The target was a nucleoid-associated protein, with this sequence: MFSKLKQFKDMKDQAKHMEAELATVISEGEAAWGKVKVTVNGNRDMVGCIIDPSMTSDLSKLQEALCEAHKDAIKKMQFKLAKKVQEMGGLDMLKNLGG

The starting minibinder had this sequence: SISDEELIEEILKQVRIMARKVKRKLKEILKKLKNAKSKKEVEEAFREFMKLFEKYKFMFMFSRLFLEFSEKIVKEIKSLIKKIDKLVLEAENN

A model of the two together, with the target as the first chain:
């Protein structure tokens, strides 16, 4: 049990280090033809937001564009993860893990 | 052959399939831990969790990105970890 406890603590420390590494990965999404841009990191924190002043005349449209830009940023982050998986061996790695 | 876009989409599909499997297994482990009546049963549930974590370590390292499936899973994992920490510490102090 003691070795299992140390192994568990090591796993928690490794996860914390990975969270810090993911915070450096950035993805930008956009909506309203680029007038609204949202930036997220790999931990899905919103770390940037750029709004063209022309969007300030209609709050409802701005709110929709913010949601769309955020969704786009998350989708682009998913593709960055998929590319990293491909670099590590792609489908062969996933089949071995899923099997 | 398969295009880069098709390969990436297939990778995302397989990752999502793995996430559903991991979620199901975590729910089973949490149920065993909540219903555990002995130290041996707690240790068995913890061993199952460790096996799951090692097998799917990639998923746990990128778990924030895959949490689109359920914020509940993250809360359940944190609750499991707290329960395990408490029970292990109690066993260590006894």
């Amino acid at each position: 049990m003691f070795s299992k406890l140390k192994q568990f603590k090591d796993m928690k420390d490794q996860a914390k280090h990975m969270e810090a590494e993911l915070a450096t990965v950035i993805s930008e999404g956009e909506a309203a033809w680029g007038k609204v841009k949202v930036t997220v990191n790999g931990n899905r924190d919103m770390v940037g937001c750029i709004i063209d002043p022309s969007m300030t005349s209609d709050l409802s449209k701005l709110q929709e564009a913010l949601c769309e830009a955020h969704k786009d940023a998350i989708k682009k982050m998913q593709f960055k993860l998929a590319k990293k998986v491909q670099e590590m061996g792609g489908l062969d790695m996933l089949k071995n893990l899923g099997g | 052959s398969i295009s880069d876009e098709e390969l990436i989409e297939e990778i995302l599909k397989q990752v999502r399939i793995m996430a559903r499997k991991v979620k199901r297994k975590l729910k089973e482990i949490l149920k065993k831990l909540k219903n555990a009546k002995s130290k041996k049963e707690v240790e068995e549930a913890f061993r199952e969790f460790m096996k799951l974590f090692e097998k799917y370590k990639f998923m746990f390292m990128f778990s924030r990105l895959f949490l689109e499936f359920s914020e509940k899973i993250v809360k359940e994992i944190k609750s499991l970890i707290k329960k395990i920490d408490k029970l292990v510490l109690e066993a260590e102090n006894n």

All structures and mutation effects described here were inferred from computational predictions rather than measured.

The first candidate was L65T, in the binder's second helix. The starting design could not be placed reliably on the target, so L65 had no assignable partners. The mutation left predicted binding essentially unchanged. Placement was still uncertain with threonine, and the start remained the running best.

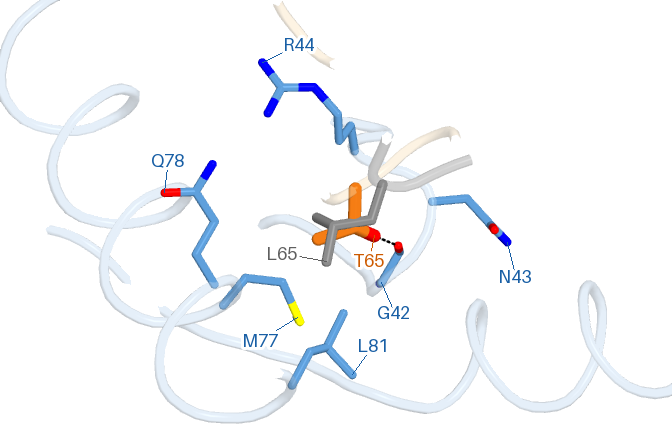
L65T near target G42, R44, M77 and Q78, with the old side chain in gray, the new one in orange and target residues in blue. The close-ups each come from a single predicted structure, whose polar contacts are dashed; the text counts only contacts that most of the models share.

M50T+K57I changed two other second-helix residues whose partners were unknown. For this variant, the modelled interface bound no differently from the start. Trading a greasy side chain for a polar one, and a charged one for a greasy one, did not settle the docking.

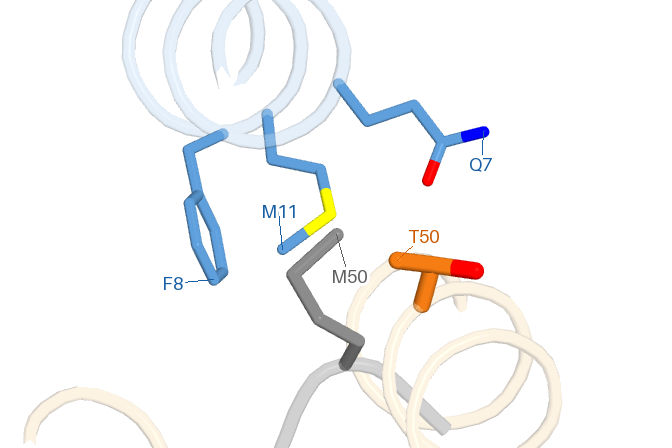
M50T with target Q7, F8 and M11.

E9K+M18V+F62L+L65T put two mutations in each of the first two helices, again with no dependable contacts beforehand. The variant was predicted to bind about as well as the start. It gave no trustworthy complex to interpret and was set aside.

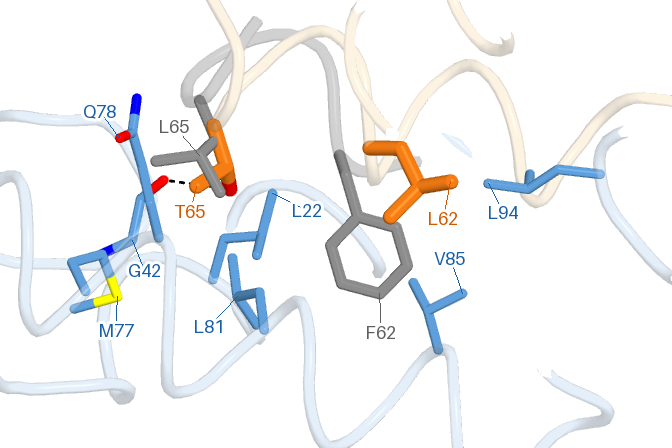
L65T and F62L with target G42, M77, Q78, V85 and L94.

K21R swapped one positive residue for another at a first-helix site with no established partner. The calculations indicated that it was neutral toward complex formation, and the binder's position stayed unresolved.

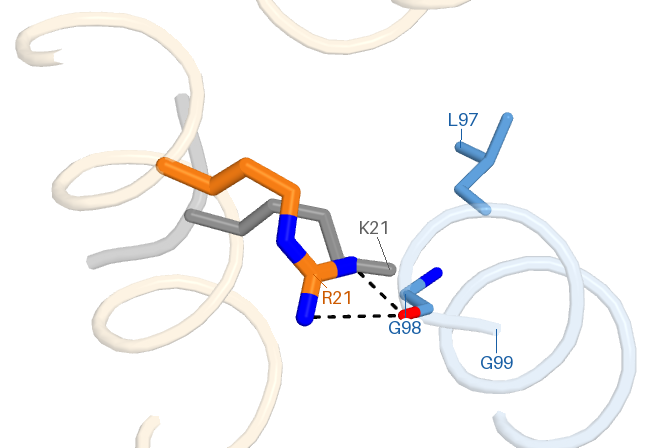
K21R with target L97, G98 and G99, the old binder superimposed on the new pose.

L7Y+R64Q added an aromatic ring to the first helix and removed a charge from the second. Neither original residue had contacts that could be trusted. With both mutations made, binding was expected to be comparable to the start, and no clear binding mode emerged.

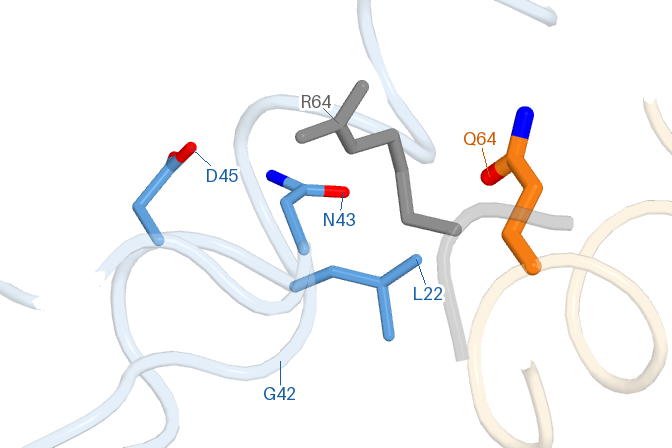
R64Q with target L22, G42, N43 and D45.

I8V trimmed one carbon from a first-helix residue whose neighbours on the target were undefined. It made no real difference to computed binding. Without a settled complex, that said little about which side chain the position preferred.

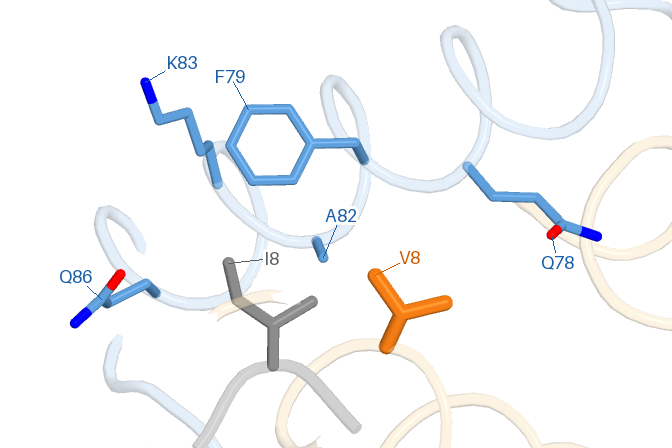
I8V with target Q78, F79, A82, K83 and Q86.

E54K reversed a charge on the second helix, where the glutamate had no known partner. The interface was predicted to bind much as before, and the docking remained too doubtful to assign the lysine a role.

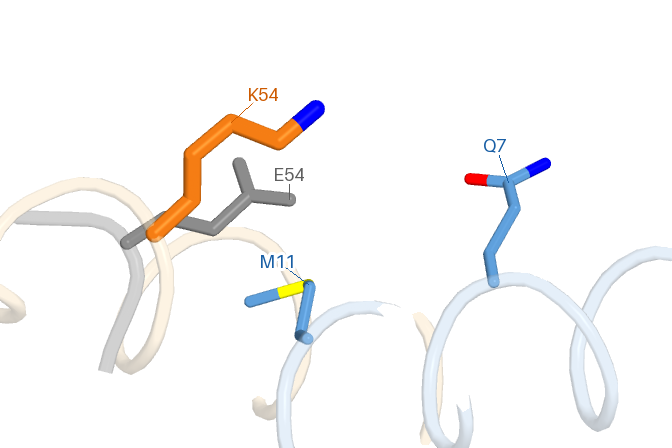
E54K with target Q7 and M11.

F58I+M61F effectively moved an aromatic ring one turn along the second helix, between two sites with undetermined contacts. This variant was modelled as binding about as well as the start. It too lacked a reliable placement, so the starting sequence was still the running best.

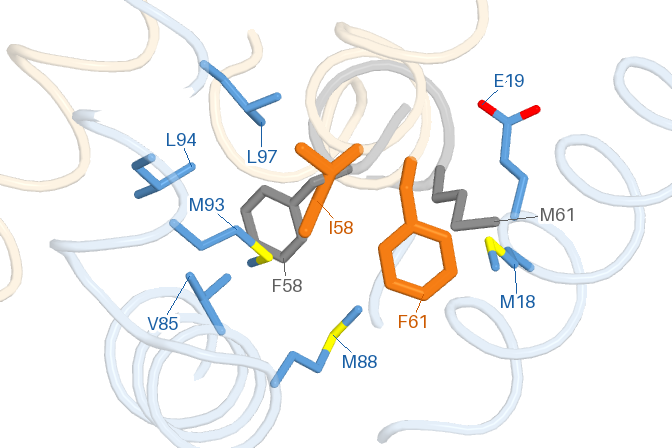
F58I and M61F with target M18, E19, M88, M93 and L94.

F62L+L65S shrank two residues late in the second helix, neither with definable contacts in the start. The calculations indicated that the pair strongly favored complex formation, and it became the running best. The binder now had a credible placement. Its L62 rested on target V85, while S65 hydrogen-bonded to the backbone of target G42, made backbone hydrogen bonds with target R44 and Q78, and lay against target M77.

A small polar residue plausibly let the helix approach the target's G42–R44 loop closely enough for these bonds. F62L had appeared earlier beside L65T without benefit, which hinted that serine mattered. That candidate also carried two other mutations, however, so neither change could take sole credit.

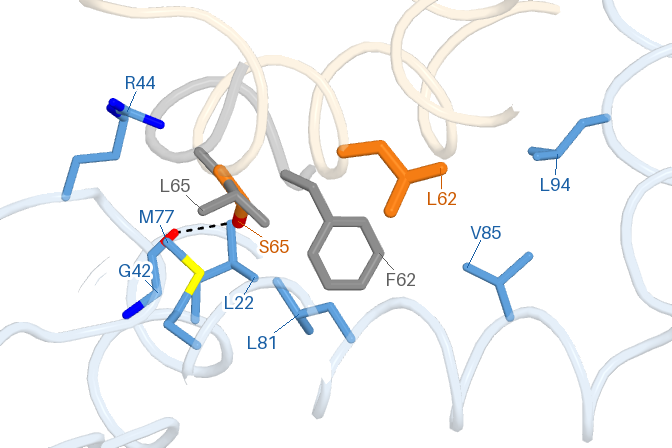
L65S and F62L with target G42, R44, M77, V85 and L94.

F46H altered a second-helix phenylalanine that sat against target K4 and F8. With histidine there, binding was expected to be far poorer, and the mutation was dropped. The binder shifted, with H46 touching target Q7 and hydrogen-bonding to target D10. Binder M50 lost target Q7 and M11, while binder L33 reached target K4 and F8. The more polar ring was probably a poor partner for the hydrophobic patch around target F8, and the new hydrogen bonds apparently did not compensate.

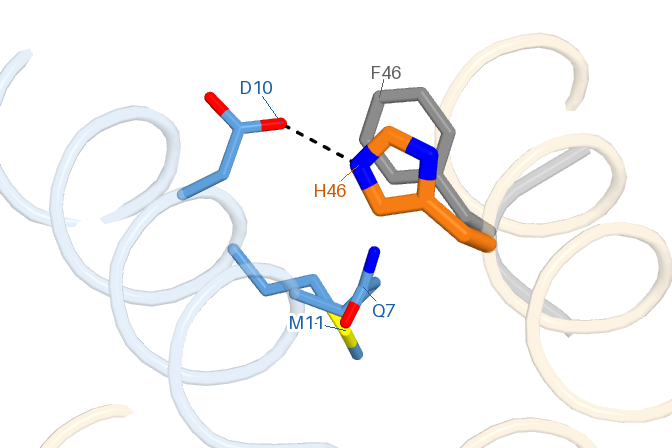
F46H with target Q7, D10 and M11, the old binder superimposed on the new pose.

L12K replaced a first-helix leucine that had no consistent contact with the target. It strengthened predicted binding and joined F62L+L65S in the running best. The new lysine only grazed target Q78. Elsewhere, target L94 gained binder L62 and lost binder M59, and a close approach between two positive residues, binder R47 and target K4, disappeared. Lysine may have suited a partly exposed site better than leucine, but its own contacts did not explain the gain.

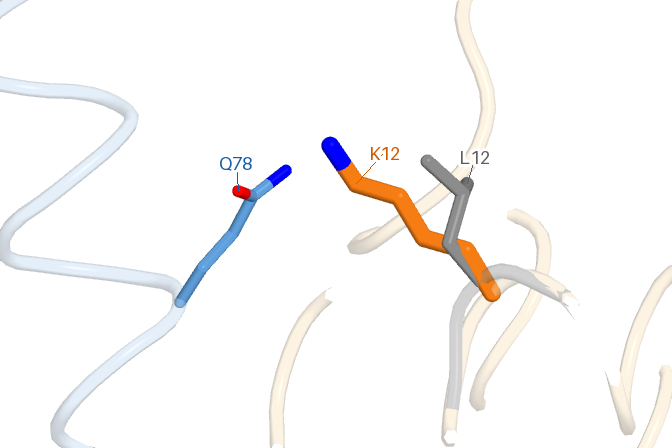
L12K with target Q78.

I11L+K55G+M61Q+L67A changed four interface residues. Binder I11 had touched target A82, V85 and L94, and K55 had hydrogen-bonded to the backbone of target G99. Binder M61 had covered target M18 and L22, and L67 had made a backbone hydrogen bond with target R44. For this variant, the modelled interface bound far worse, and none of the mutations was kept.

L11 now met target A82 and L91, G55 scarcely reached target L97, Q61 retained only target L22, and A67 touched target R44 without the hydrogen bond. Glycine could have destabilized the helix, and glutamine could have been too polar for its hydrophobic neighbours, but the four effects could not be separated.

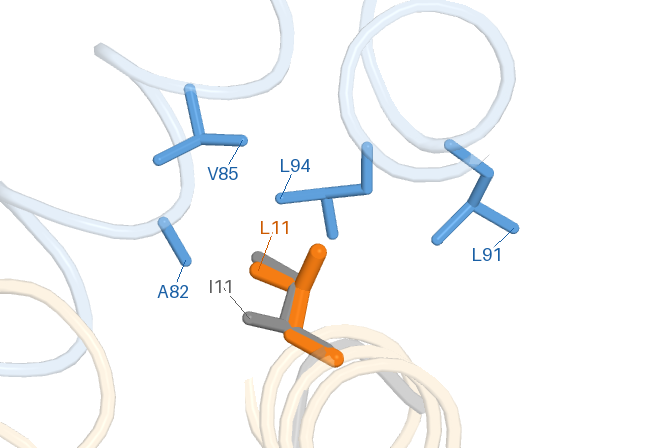
I11L with target A82, V85, L91 and L94.

R64I replaced an arginine that lay against target E19, L22 and N43, forming a salt bridge with E19 and a hydrogen bond with N43. The variant was predicted to bind worse than the running best and was discarded. Isoleucine still touched target L22 and N43 but could supply neither polar interaction, and the salt bridge from binder D4 to target K83 also went. The site seemed to need arginine's reach and charged tip as well as its hydrocarbon stem.

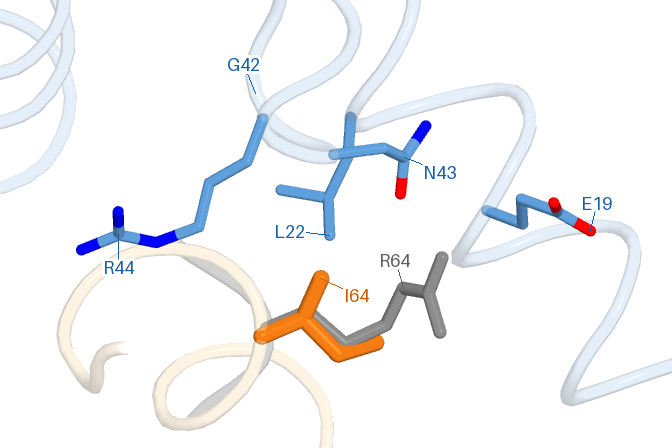
R64I with target E19, L22 and N43.

M18V shortened a methionine in the binder's first helix that had rested on target G98. The calculations indicated that it favored complex formation, so it was added to the running best. V18 nestled against target L94 and L97. Nearby, binder V15 gained target L94, binder I11 traded target L94 for L91, and binder K21 moved its hydrogen bond from the backbone of target G98 to that of L97.

The compact valine probably fitted this leucine-rich stretch more closely. It had also been part of an early neutral candidate, suggesting that its value depended on the surrounding sequence.

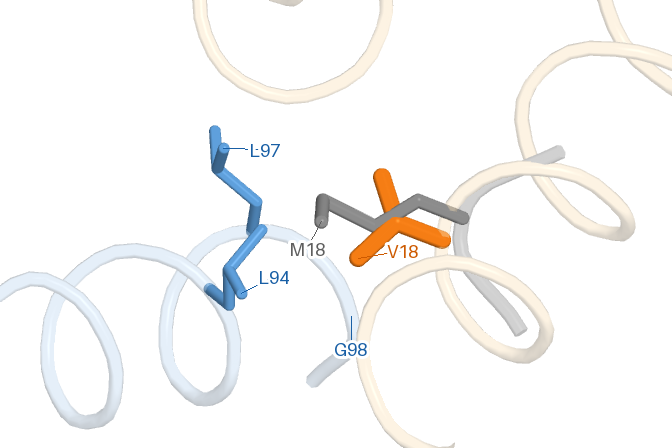
Binder M18V with target L94, L97 and G98.

D85I changed a third-helix aspartate that touched target F8 and formed a salt bridge with target K12. With this mutation made, binding was expected to be comparable, and the running best stayed as it was. Isoleucine kept the F8 contact and lost the salt bridge, while binder F46, F49 and M50 picked up target Q7, F8 and M11, respectively. Extra packing may have roughly offset the missing charge pair.

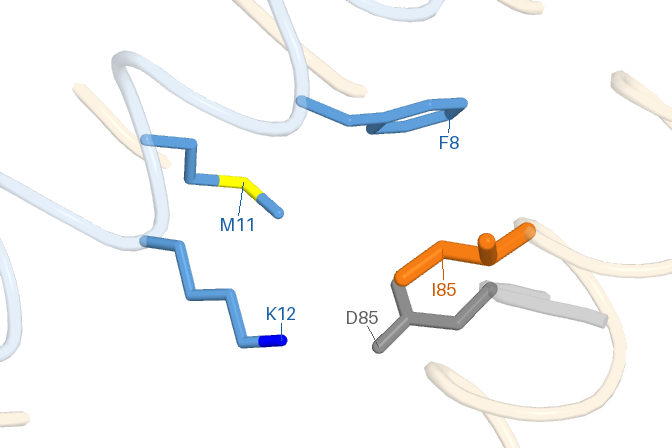
D85I with target F8, M11 and K12.

K55L+M61V altered binder K55, by then lying against target L97, and binder M61, which touched target L22. The pair greatly weakened predicted binding and was rejected. L55 only brushed target L97, V61 contacted target M18 and L22, and binder F53 lost target M18. These modest changes did not account for so large a drop. Valine's weak helix propensity or the loss of lysine's charge might have contributed, but neither mutation was tried alone.

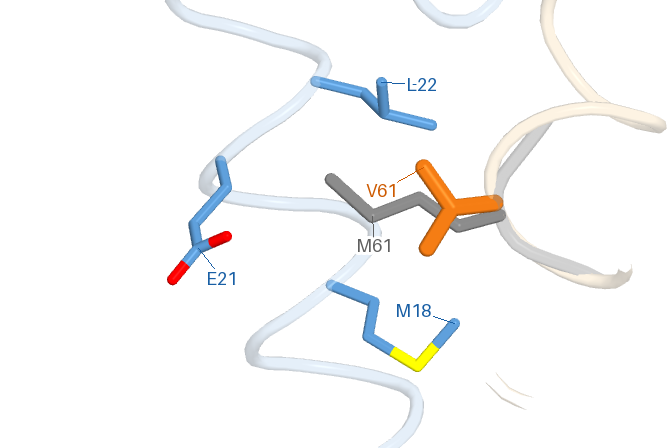
M61V with target M18, E21 and L22.

E43D shortened a second-helix glutamate that leaned on target K4 and formed a salt bridge with it. The computed interface bound no differently, and glutamate was retained. Aspartate preserved both interactions, so the site appeared to tolerate either length of acidic side chain.

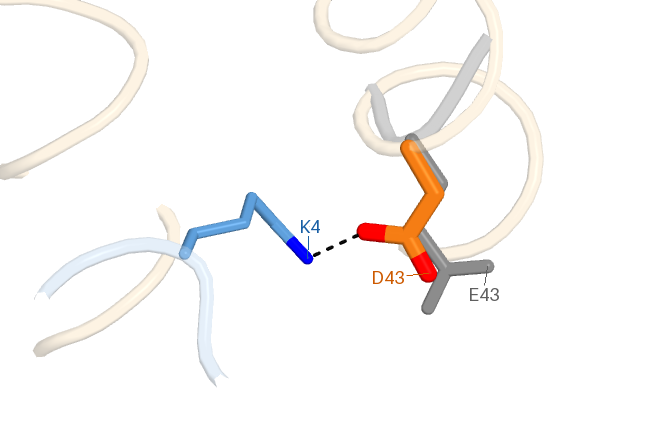
E43D with target K4.

I8V+F53I+F69P+D85I involved all three helices and a loop. Binder I8 had touched target Q78 and F79, and F53 had spread across target M11, Q14, A15 and M18. Binder F69 had rested on target R44, and D85 had met target F8 and paired with target K12. The variant was predicted to bind better and became the running best.

V8 kept both partners, I53 retained only target M11, P69 barely reached target R44, and I85 kept target F8 without the salt bridge. Elsewhere, binder E5, F46 and M50 gained target F79, Q7 and M11, respectively. The mutated residues themselves touched less of the target, so their contacts did not explain the improvement. Smaller side chains may have let their neighbours settle, or proline may have stiffened the loop. D85I alone had been neutral, as had I8V in the unsettled start, so the credit belonged to the combination.

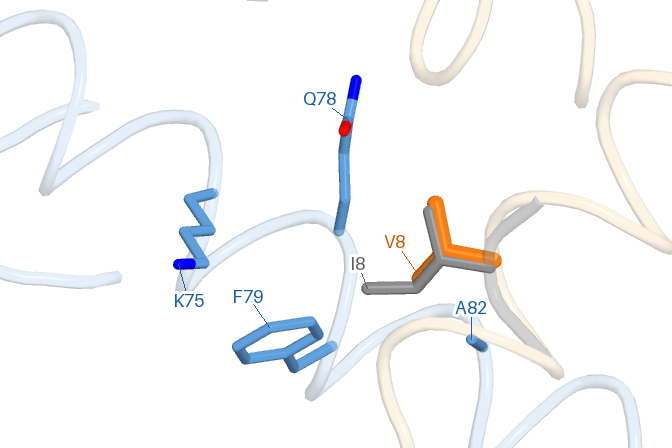
I8V with target K75, Q78, F79 and A82.

That candidate was the best overall, carrying I8V+L12K+M18V+F53I+F62L+L65S+F69P+D85I. It had a confidently modelled interface and was predicted to bind far better than the start.

Its sequence was: SISDEELVEEIKKQVRIVARKVKRKLKEILKKLKNAKSKKEVEEAFREFMKLIEKYKFMFMLSRSFLEPSEKIVKEIKSLIKKIIKLVLEAENN

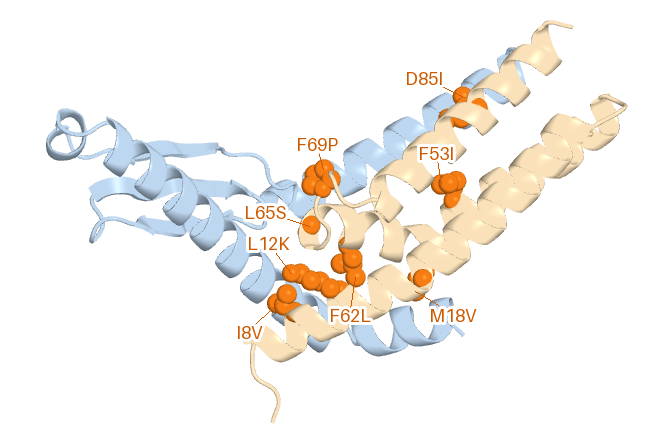
The whole final complex, with the target in pale blue, the binder in pale orange and side chains that differ from the start as orange spheres.

Taken together, the predictions favored hydrophobic packing along the target's helices, with polar contacts at its G42–R44 loop. Near that loop they favored a small hydrogen-bonding serine at binder position 65, together with leucine at 62 against target V85 and L94. Arginine at 64 reached target E19 and N43, and binder E68 paired with target R44.

Along the target's C-terminal stretch from Q78 to L97, the favored design presented aliphatic V8, I11, V15 and V18 alongside aromatic F58 and F66. Of these, valine at 18 had the clearest individual support. Around target F8 and M11, the predictions favored phenylalanine at binder position 46, accompanied by hydrophobic F49, M50, I53, I85 and L89. The binder's acidic D4 and E5 met target K83 and K75, respectively, and its E43 and E92 met target K4, although the need for those charges was not tested.

The changes to avoid, by these predictions, were histidine in place of the hydrophobic ring at 46 and isoleucine in place of the arginine at 64. Binder K55 and M61 also looked best left alone, since both candidates that replaced them were predicted to bind far worse, though neither showed which mutation was responsible.